Student: The target is an XdhC-CoxI domain-containing protein from the Terrabacteria group: MDQMQLIKRTLDIRKGGEKAALATIIRTKGSTPRKTGSRMIVFPCGRVEGTIGGGCGEAEVIEEAFQVIQTNTPSQKRVDLTKGLFYEDGGICGGIMDVFIEPI
The starting binder is a nanobody, numbered sequentially along its chain: EVQLQASGGGLVQPGGSLRLSCAASGITLDGIAMSWYRQAPGKQREVVATILDEKYAFYQDSVEGRFTISRDMAKNTVYLQMNSLKPEDTAVYFCNAFDIKHLGEEYWGQGTQVTVSS

The two are predicted to dock like this:
């Protein structure tokens, strides 16, 4: 999602009255599936737009996003993809990412 | 097979109350975001309320303070208590389950009609 698409999308969300959060990768260590600047929008229904991990580590970020939406307070989450993450189809999760999560 | 069965709709006067129920089968509600959506004639379907683990409950601004989402894990059922109903709440209401542990797994129930008419 490029910057202009993000701006338009966040404006549309605010106009629609639906609460949401924006997750942004702000730092990575090692070989992560996505790089700094990758974004994901999380809705309270659990739906997402965009990706920060291509399936890796996103559930942790989605849960933190619910807390951010509930409290209307930004948060930062460190996600360690080097342990406990599995793909059955041959995909590999790796690295560590710091994710900044803010209410929209 | 996952099935969501919504019920409890009906015709009610403004200011009245209704309680919607969504009984789930084939899935437990742990780690599942349960939502109520509504769709009025000629409008897009919109989320009304969502609950996850009784810890998180979210509401559309227009219903906050009037509607309460809750769940009963023993009955595997989600409820929407709708108070102080207004004509603008008239819509078909749908139950939705979204599995946040398995992104993209989403289930819909059949709609139940709510009509608020003076």
Where is the site?

Tutor: It spans the target's helical stretch from A59 to Q70, the strand G46 to V48, and loop residues E18, K19, P44 and C45. Every structure and binding outcome here is predicted, not measured. The starting nanobody has no reliable placement.

Student: T50W in CDR2: keep or toss, binding-wise?

Tutor: Toss; predicted binding worsens. The binder is unsettled with either the small threonine or the bulky tryptophan, so contacts cannot say why.

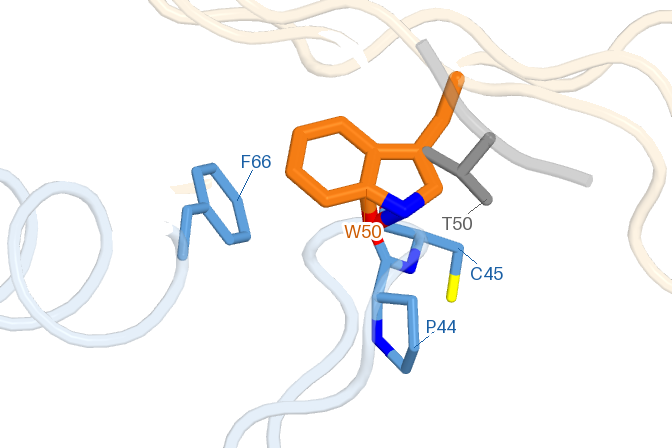
T50W near target P44, C45 and F66, with the old side chain gray, the new one orange and target residues blue. These views use one predicted model apiece and draw its polar contacts as dashes; the text counts only contacts that most of the models share.

Student: Is A33V/Y56D, in CDR1 and CDR2, predicted to bind less well than the baseline?

Tutor: Yes, weaker binding is predicted. One mutation adds bulk and the other trades a ring for a charge, but with the placement still uncertain, neither can be blamed.

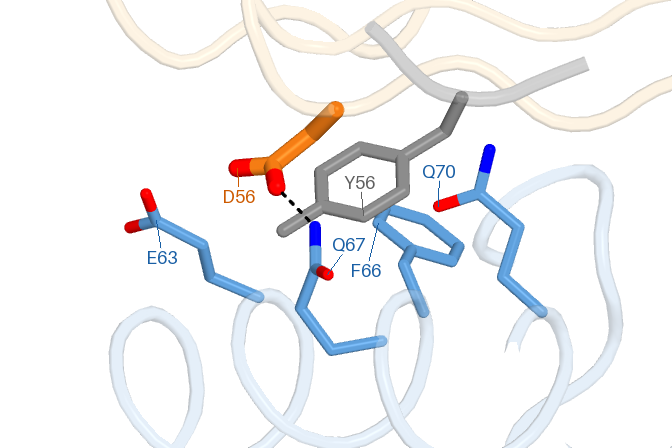
Y56D near target E63, F66, Q67 and Q70.

Student: Would F58D in CDR2 likely compromise the binder's hold?

Tutor: Yes, it is expected to. A hydrophobic ring becomes a short acid, and no dependable interface emerges to explain the loss.

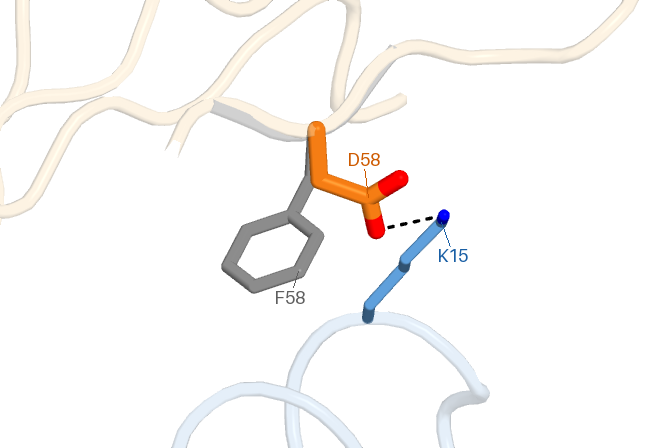
F58D near target K15, with the old binder laid onto the new pose.

Student: L52I/F58D, both in CDR2: keep or toss?

Tutor: Toss; computed binding worsens. Adding a branched isoleucine does not rescue the aspartate, and the binder remains unsettled.

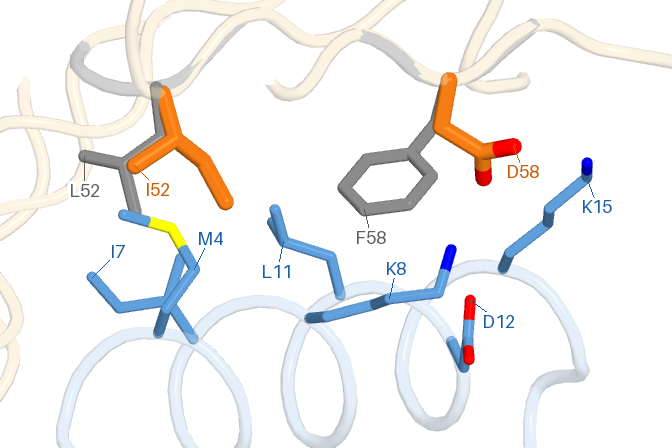
L52I/F58D near target M4, I7, L11 and K15, with the old binder laid onto the new pose.

Student: Is weaker binding expected from F98R in CDR3?

Tutor: No, far better binding is predicted. The binder now has a credible placement, with R98 hydrogen-bonding to the target's C45 backbone and lying against G46 and R47. Arginine's long stem and polar tip plausibly suit this exposed backbone better than a nonpolar ring. This mutant becomes the baseline.

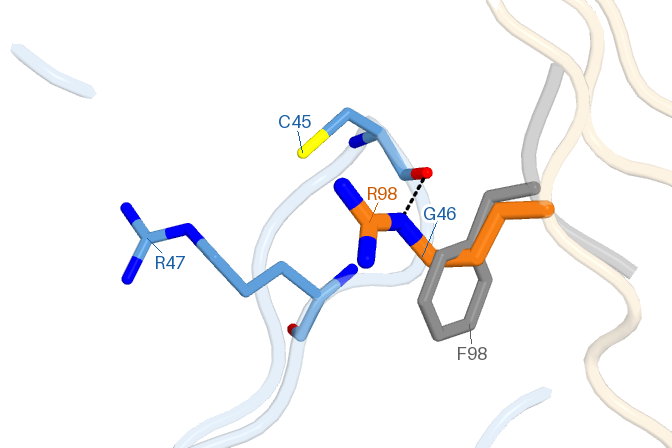
F98R beside target C45, G46 and R47.

Student: Would L103N/G104N in CDR3 likely loosen the hold?

Tutor: Unlikely; it is predicted to tighten greatly. L103 lay against target E58 and I62, whereas N103 meets E88. G104 had no stable contact, but N104's amide bonds to the target's G46 backbone. Binder I100 also reaches target A59, while the backbones of binder K55 and Y59 lose bonds to target Q70 and K19. The new bond may help, though the mutations are not separated. Both carry forward.

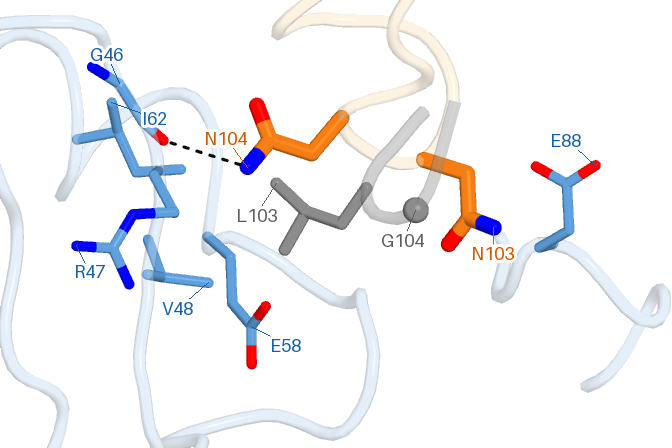
L103N/G104N among target G46, E58, I62 and E88.

Student: N103Y/N104M in that loop: keep or toss?

Tutor: Toss; predicted binding worsens sharply. Y103 gives up target E88 and only grazes G55, while M104 loses the G46 bond and finds no lasting partner. I infer that small polar side chains suit this pair better than bulky ones.

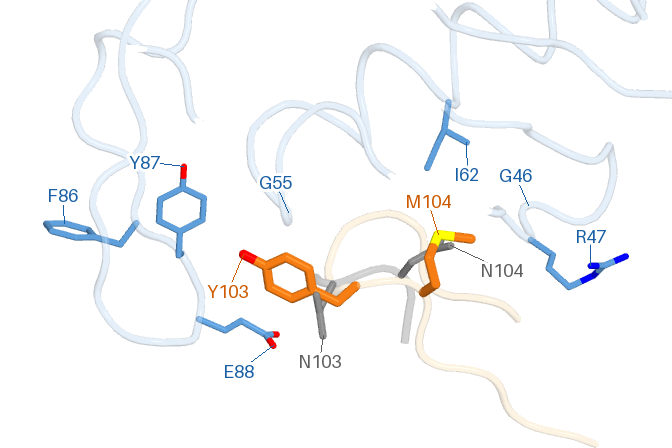
N103Y/N104M near target G46, G55 and E88.

Student: Is R98Y/N103R, both in CDR3, expected to bind less well?

Tutor: Yes, weaker binding is predicted. Y98 stays against target G46 and R47 but loses the C45 bond. R103 leaves target E88 for hydrogen bonds to T51 and the G50 backbone, plus a salt bridge with E58. Binder L52 gains target E63, but N104 loses its G46 bond. Attractive new contacts apparently need not repay the ones displaced.

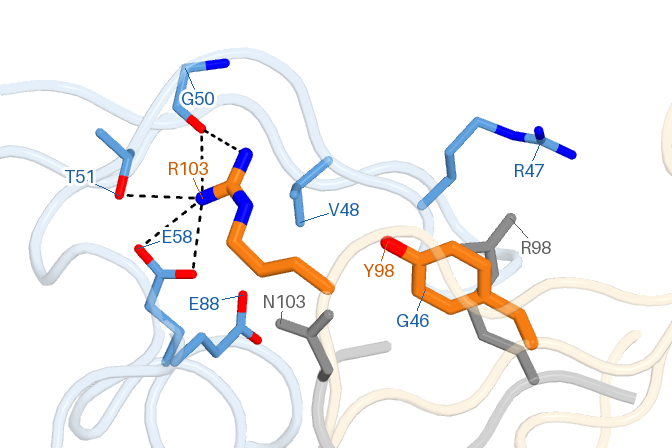
R98Y/N103R among target G46, R47, G50, T51 and E58.

Student: Is Y56F in CDR2 likely to compromise the hold?

Tutor: Yes, the modelled hold loosens. Y56 bonds to the target's P44 backbone and rests against F66 and Q70. Without the hydroxyl, the ring loses that bond and sits against Q67 and Q70. Losing the bond or the F66 contact could explain it.

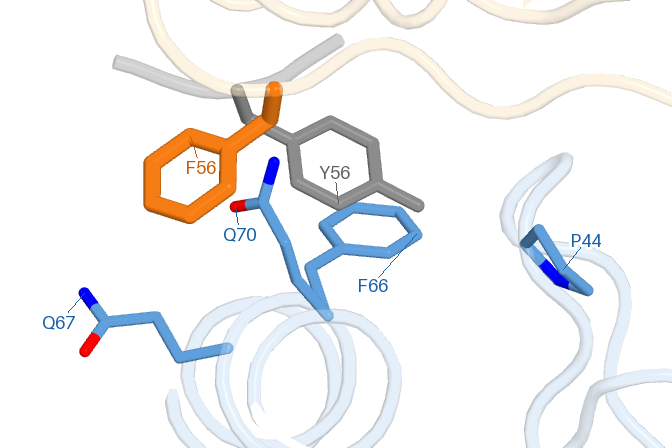
Y56F near target P44, F66, Q67 and Q70.

Student: F58I/R98N, in CDR2 and CDR3: keep or toss?

Tutor: Toss; modelled binding is much worse. F58 touched target K19 and P44, while I58 touches P44, F66 and I69. N98 retains the C45 bond but loses G46 and R47. Target K19 gains a bond to binder Y59's backbone and a salt bridge with binder E64, to no avail. Arginine's reach may matter, but either mutation could be responsible.

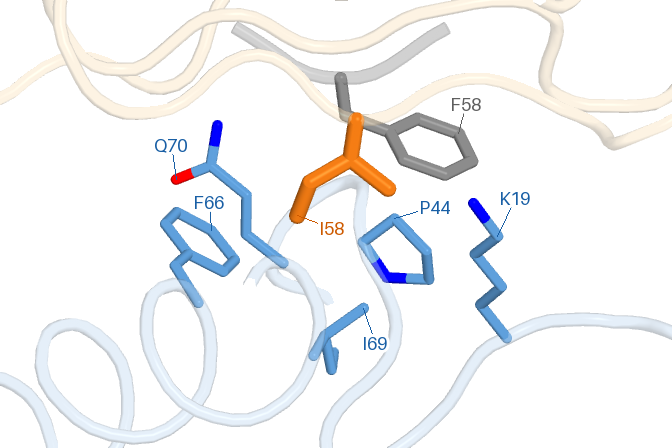
F58I near target K19, P44, F66 and I69.

Student: Is weaker binding predicted for L52F/F58Y in CDR2?

Tutor: No, better binding is predicted. L52 touched target F66, and the broader F52 covers E63 too. Y58 keeps target K19 and P44. Binder K101 gains a salt bridge with target E63, and I100 trades target A59 for G46. R98 loses its C45 bond, so that bond seems dispensable. This is the new baseline.

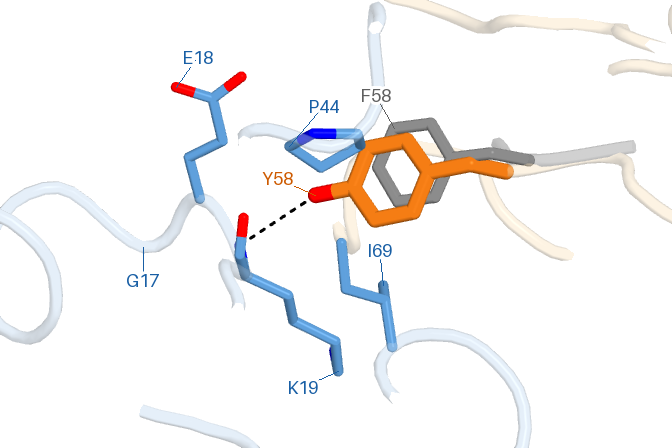
F58Y near target E18, K19, P44 and I69.

Student: Would A57I in CDR2 likely weaken the hold?

Tutor: Unlikely; it is expected to stay about the same. Either residue bonds to target Q70 through its own backbone, so the larger side chain seems to add nothing. The baseline stands.

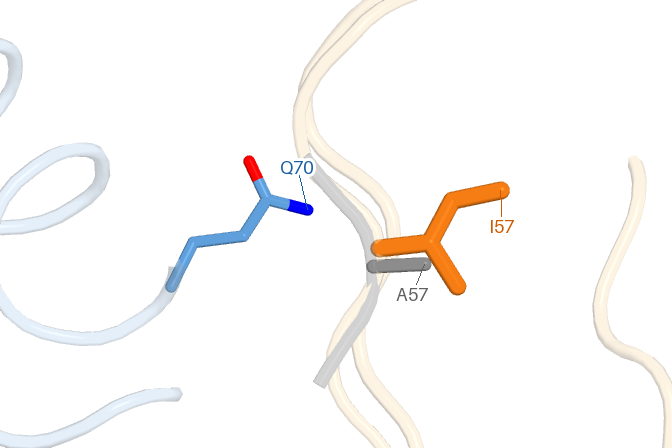
A57I beside target Q70.

Student: Y56F/Y58F in CDR2: keep or toss?

Tutor: Either; predicted binding is about unchanged, so the baseline stays. F56 loses the target P44 bond but keeps F66 and Q70 and adds Q67. F58 leaves target K19, keeps P44 and adds F66, I69 and Q70. Binder A57 loses its Q70 bond. Unlike in the earlier Y56F mutant, the ring at 56 stays on F66, so that contact may matter more than the hydroxyl.

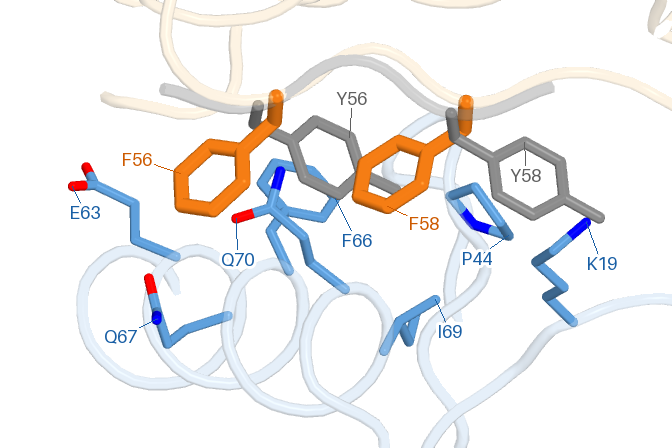
Y56F/Y58F among target K19, P44, F66, Q67, I69 and Q70.

Student: Would Y58M/I100Y, in CDR2 and CDR3, be expected to bind less well?

Tutor: Yes, weaker binding is expected. M58 keeps target K19 and P44, adding I69 and Q70. I100 met target G46, I62 and F66; Y100 trades G46 for A59 and E63, hydrogen-bonding to the latter. Binder R98 regains its C45 bond and K101 reaches target A59, while A57 loses its Q70 bond. These contacts don't clearly explain the decline.

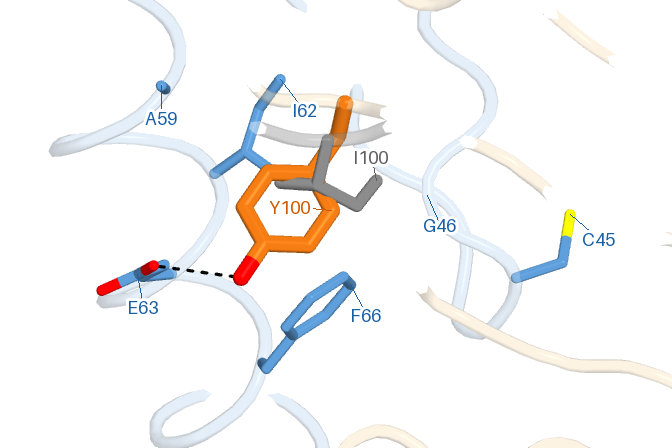
I100Y among target G46, A59, I62, E63 and F66.

Student: Would Y56N in CDR2 likely compromise the hold?

Tutor: Yes, it is predicted to. Asparagine still touches target F66 but loses Q70 and the P44 bond. It is probably too short to span the site as a ring does.

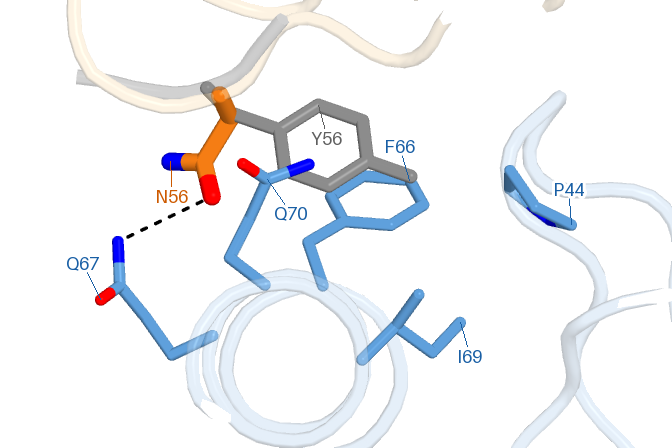
Y56N near target P44, F66 and Q70.

Student: Y56W at the same position: keep or toss?

Tutor: Toss; computed binding worsens. Tryptophan lies against target P44 and F66, and replaces the P44 bond with bonds to Q70 and the F66 backbone. Binder A57 loses its Q70 bond, but that was tolerated before. The larger ring may simply fit less comfortably.

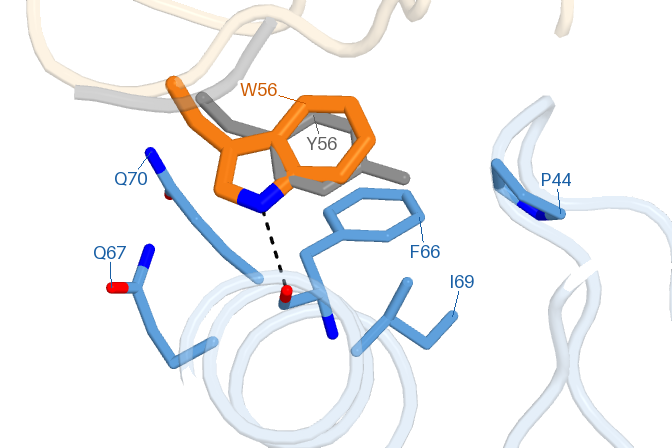
Y56W near target P44, F66 and Q70.

Student: Is weaker binding predicted from K55Q in CDR2?

Tutor: No, comparable binding is expected. K55 only brushes target Q67 and Q70, and Q55 bonds to Q70 through its own backbone. Binder I100 shifts from target G46 to A59. The charge seems unimportant, and the baseline stays.

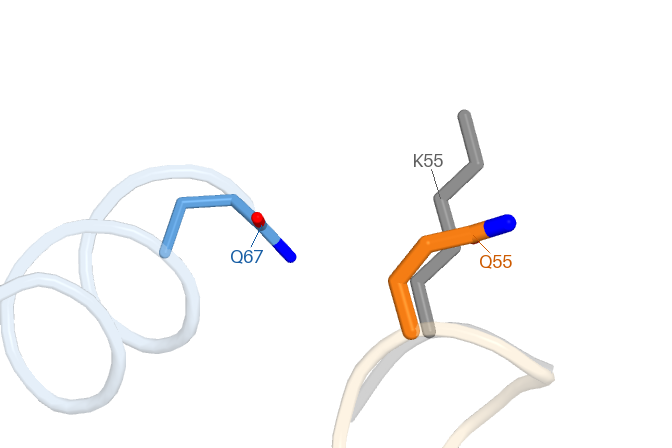
K55Q beside target Q67.

Student: Would Y58F alone, in CDR2, likely loosen the hold?

Tutor: Unlikely; the computed hold stays about the same. The ring leaves target K19, keeps P44 and adds F66, I69 and Q70. Binder Y56 gains target Q67 but loses its P44 bond, and A57 loses its Q70 bond. Since undoing F58Y costs so little, L52F probably supplied that pair's gain. The baseline is unchanged.

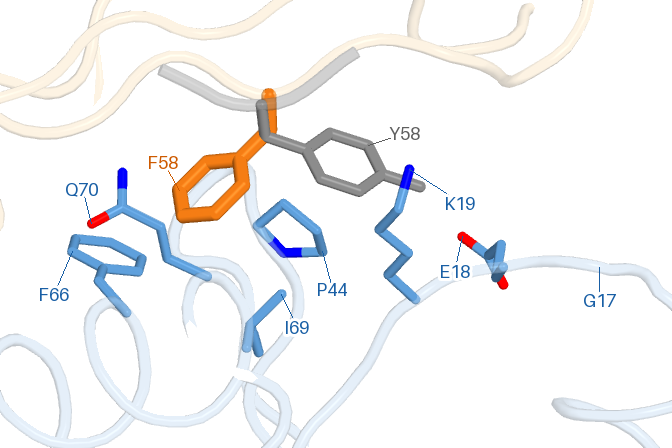
Y58F among target K19, P44, F66, I69 and Q70.

Student: Which design comes out best overall?

Tutor: The one carrying L52F/F58Y/F98R/L103N/G104N, with a confidently modelled interface and far better predicted binding than the start: EVQLQASGGGLVQPGGSLRLSCAASGITLDGIAMSWYRQAPGKQREVVATIFDEKYAYYQDSVEGRFTISRDMAKNTVYLQMNSLKPEDTAVYFCNARDIKHNNEEYWGQGTQVTVSS

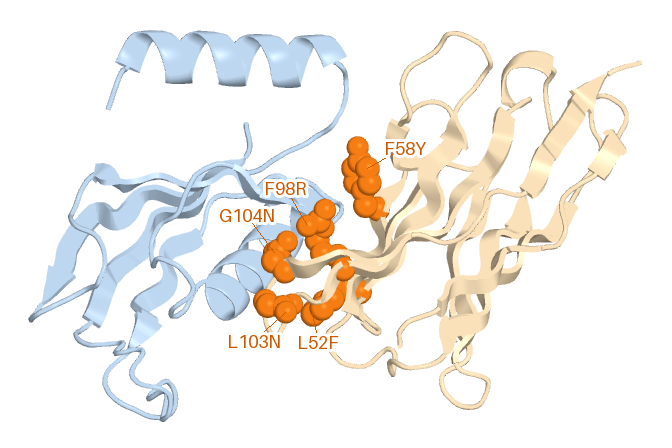
The final complex, with the target pale blue, the binder pale orange and side chains that differ from the start as orange spheres.

Student: What does this target want from a binder?

Tutor: The predictions favor aromatic CDR2 side chains: phenylalanine at 52 against target E63 and F66, tyrosine at 56 spanning P44, F66 and Q70, and tyrosine or phenylalanine at 58 over P44. In CDR3 they favor arginine at 98 along target G46 and R47, and asparagines at 103 and 104, the latter bonding to the G46 backbone.

The modelled interface also uses binder T50 against target P44 and C45, hydrophobic I100 against I62 and F66, and salt bridges from binder D61 and K101 to target K19 and E63. Binder positions 55 and 57 look tolerant. The predictions argue against asparagine or tryptophan at 56, bulky residues at 103 and 104 together, and assuming that extra contacts mean a tighter hold.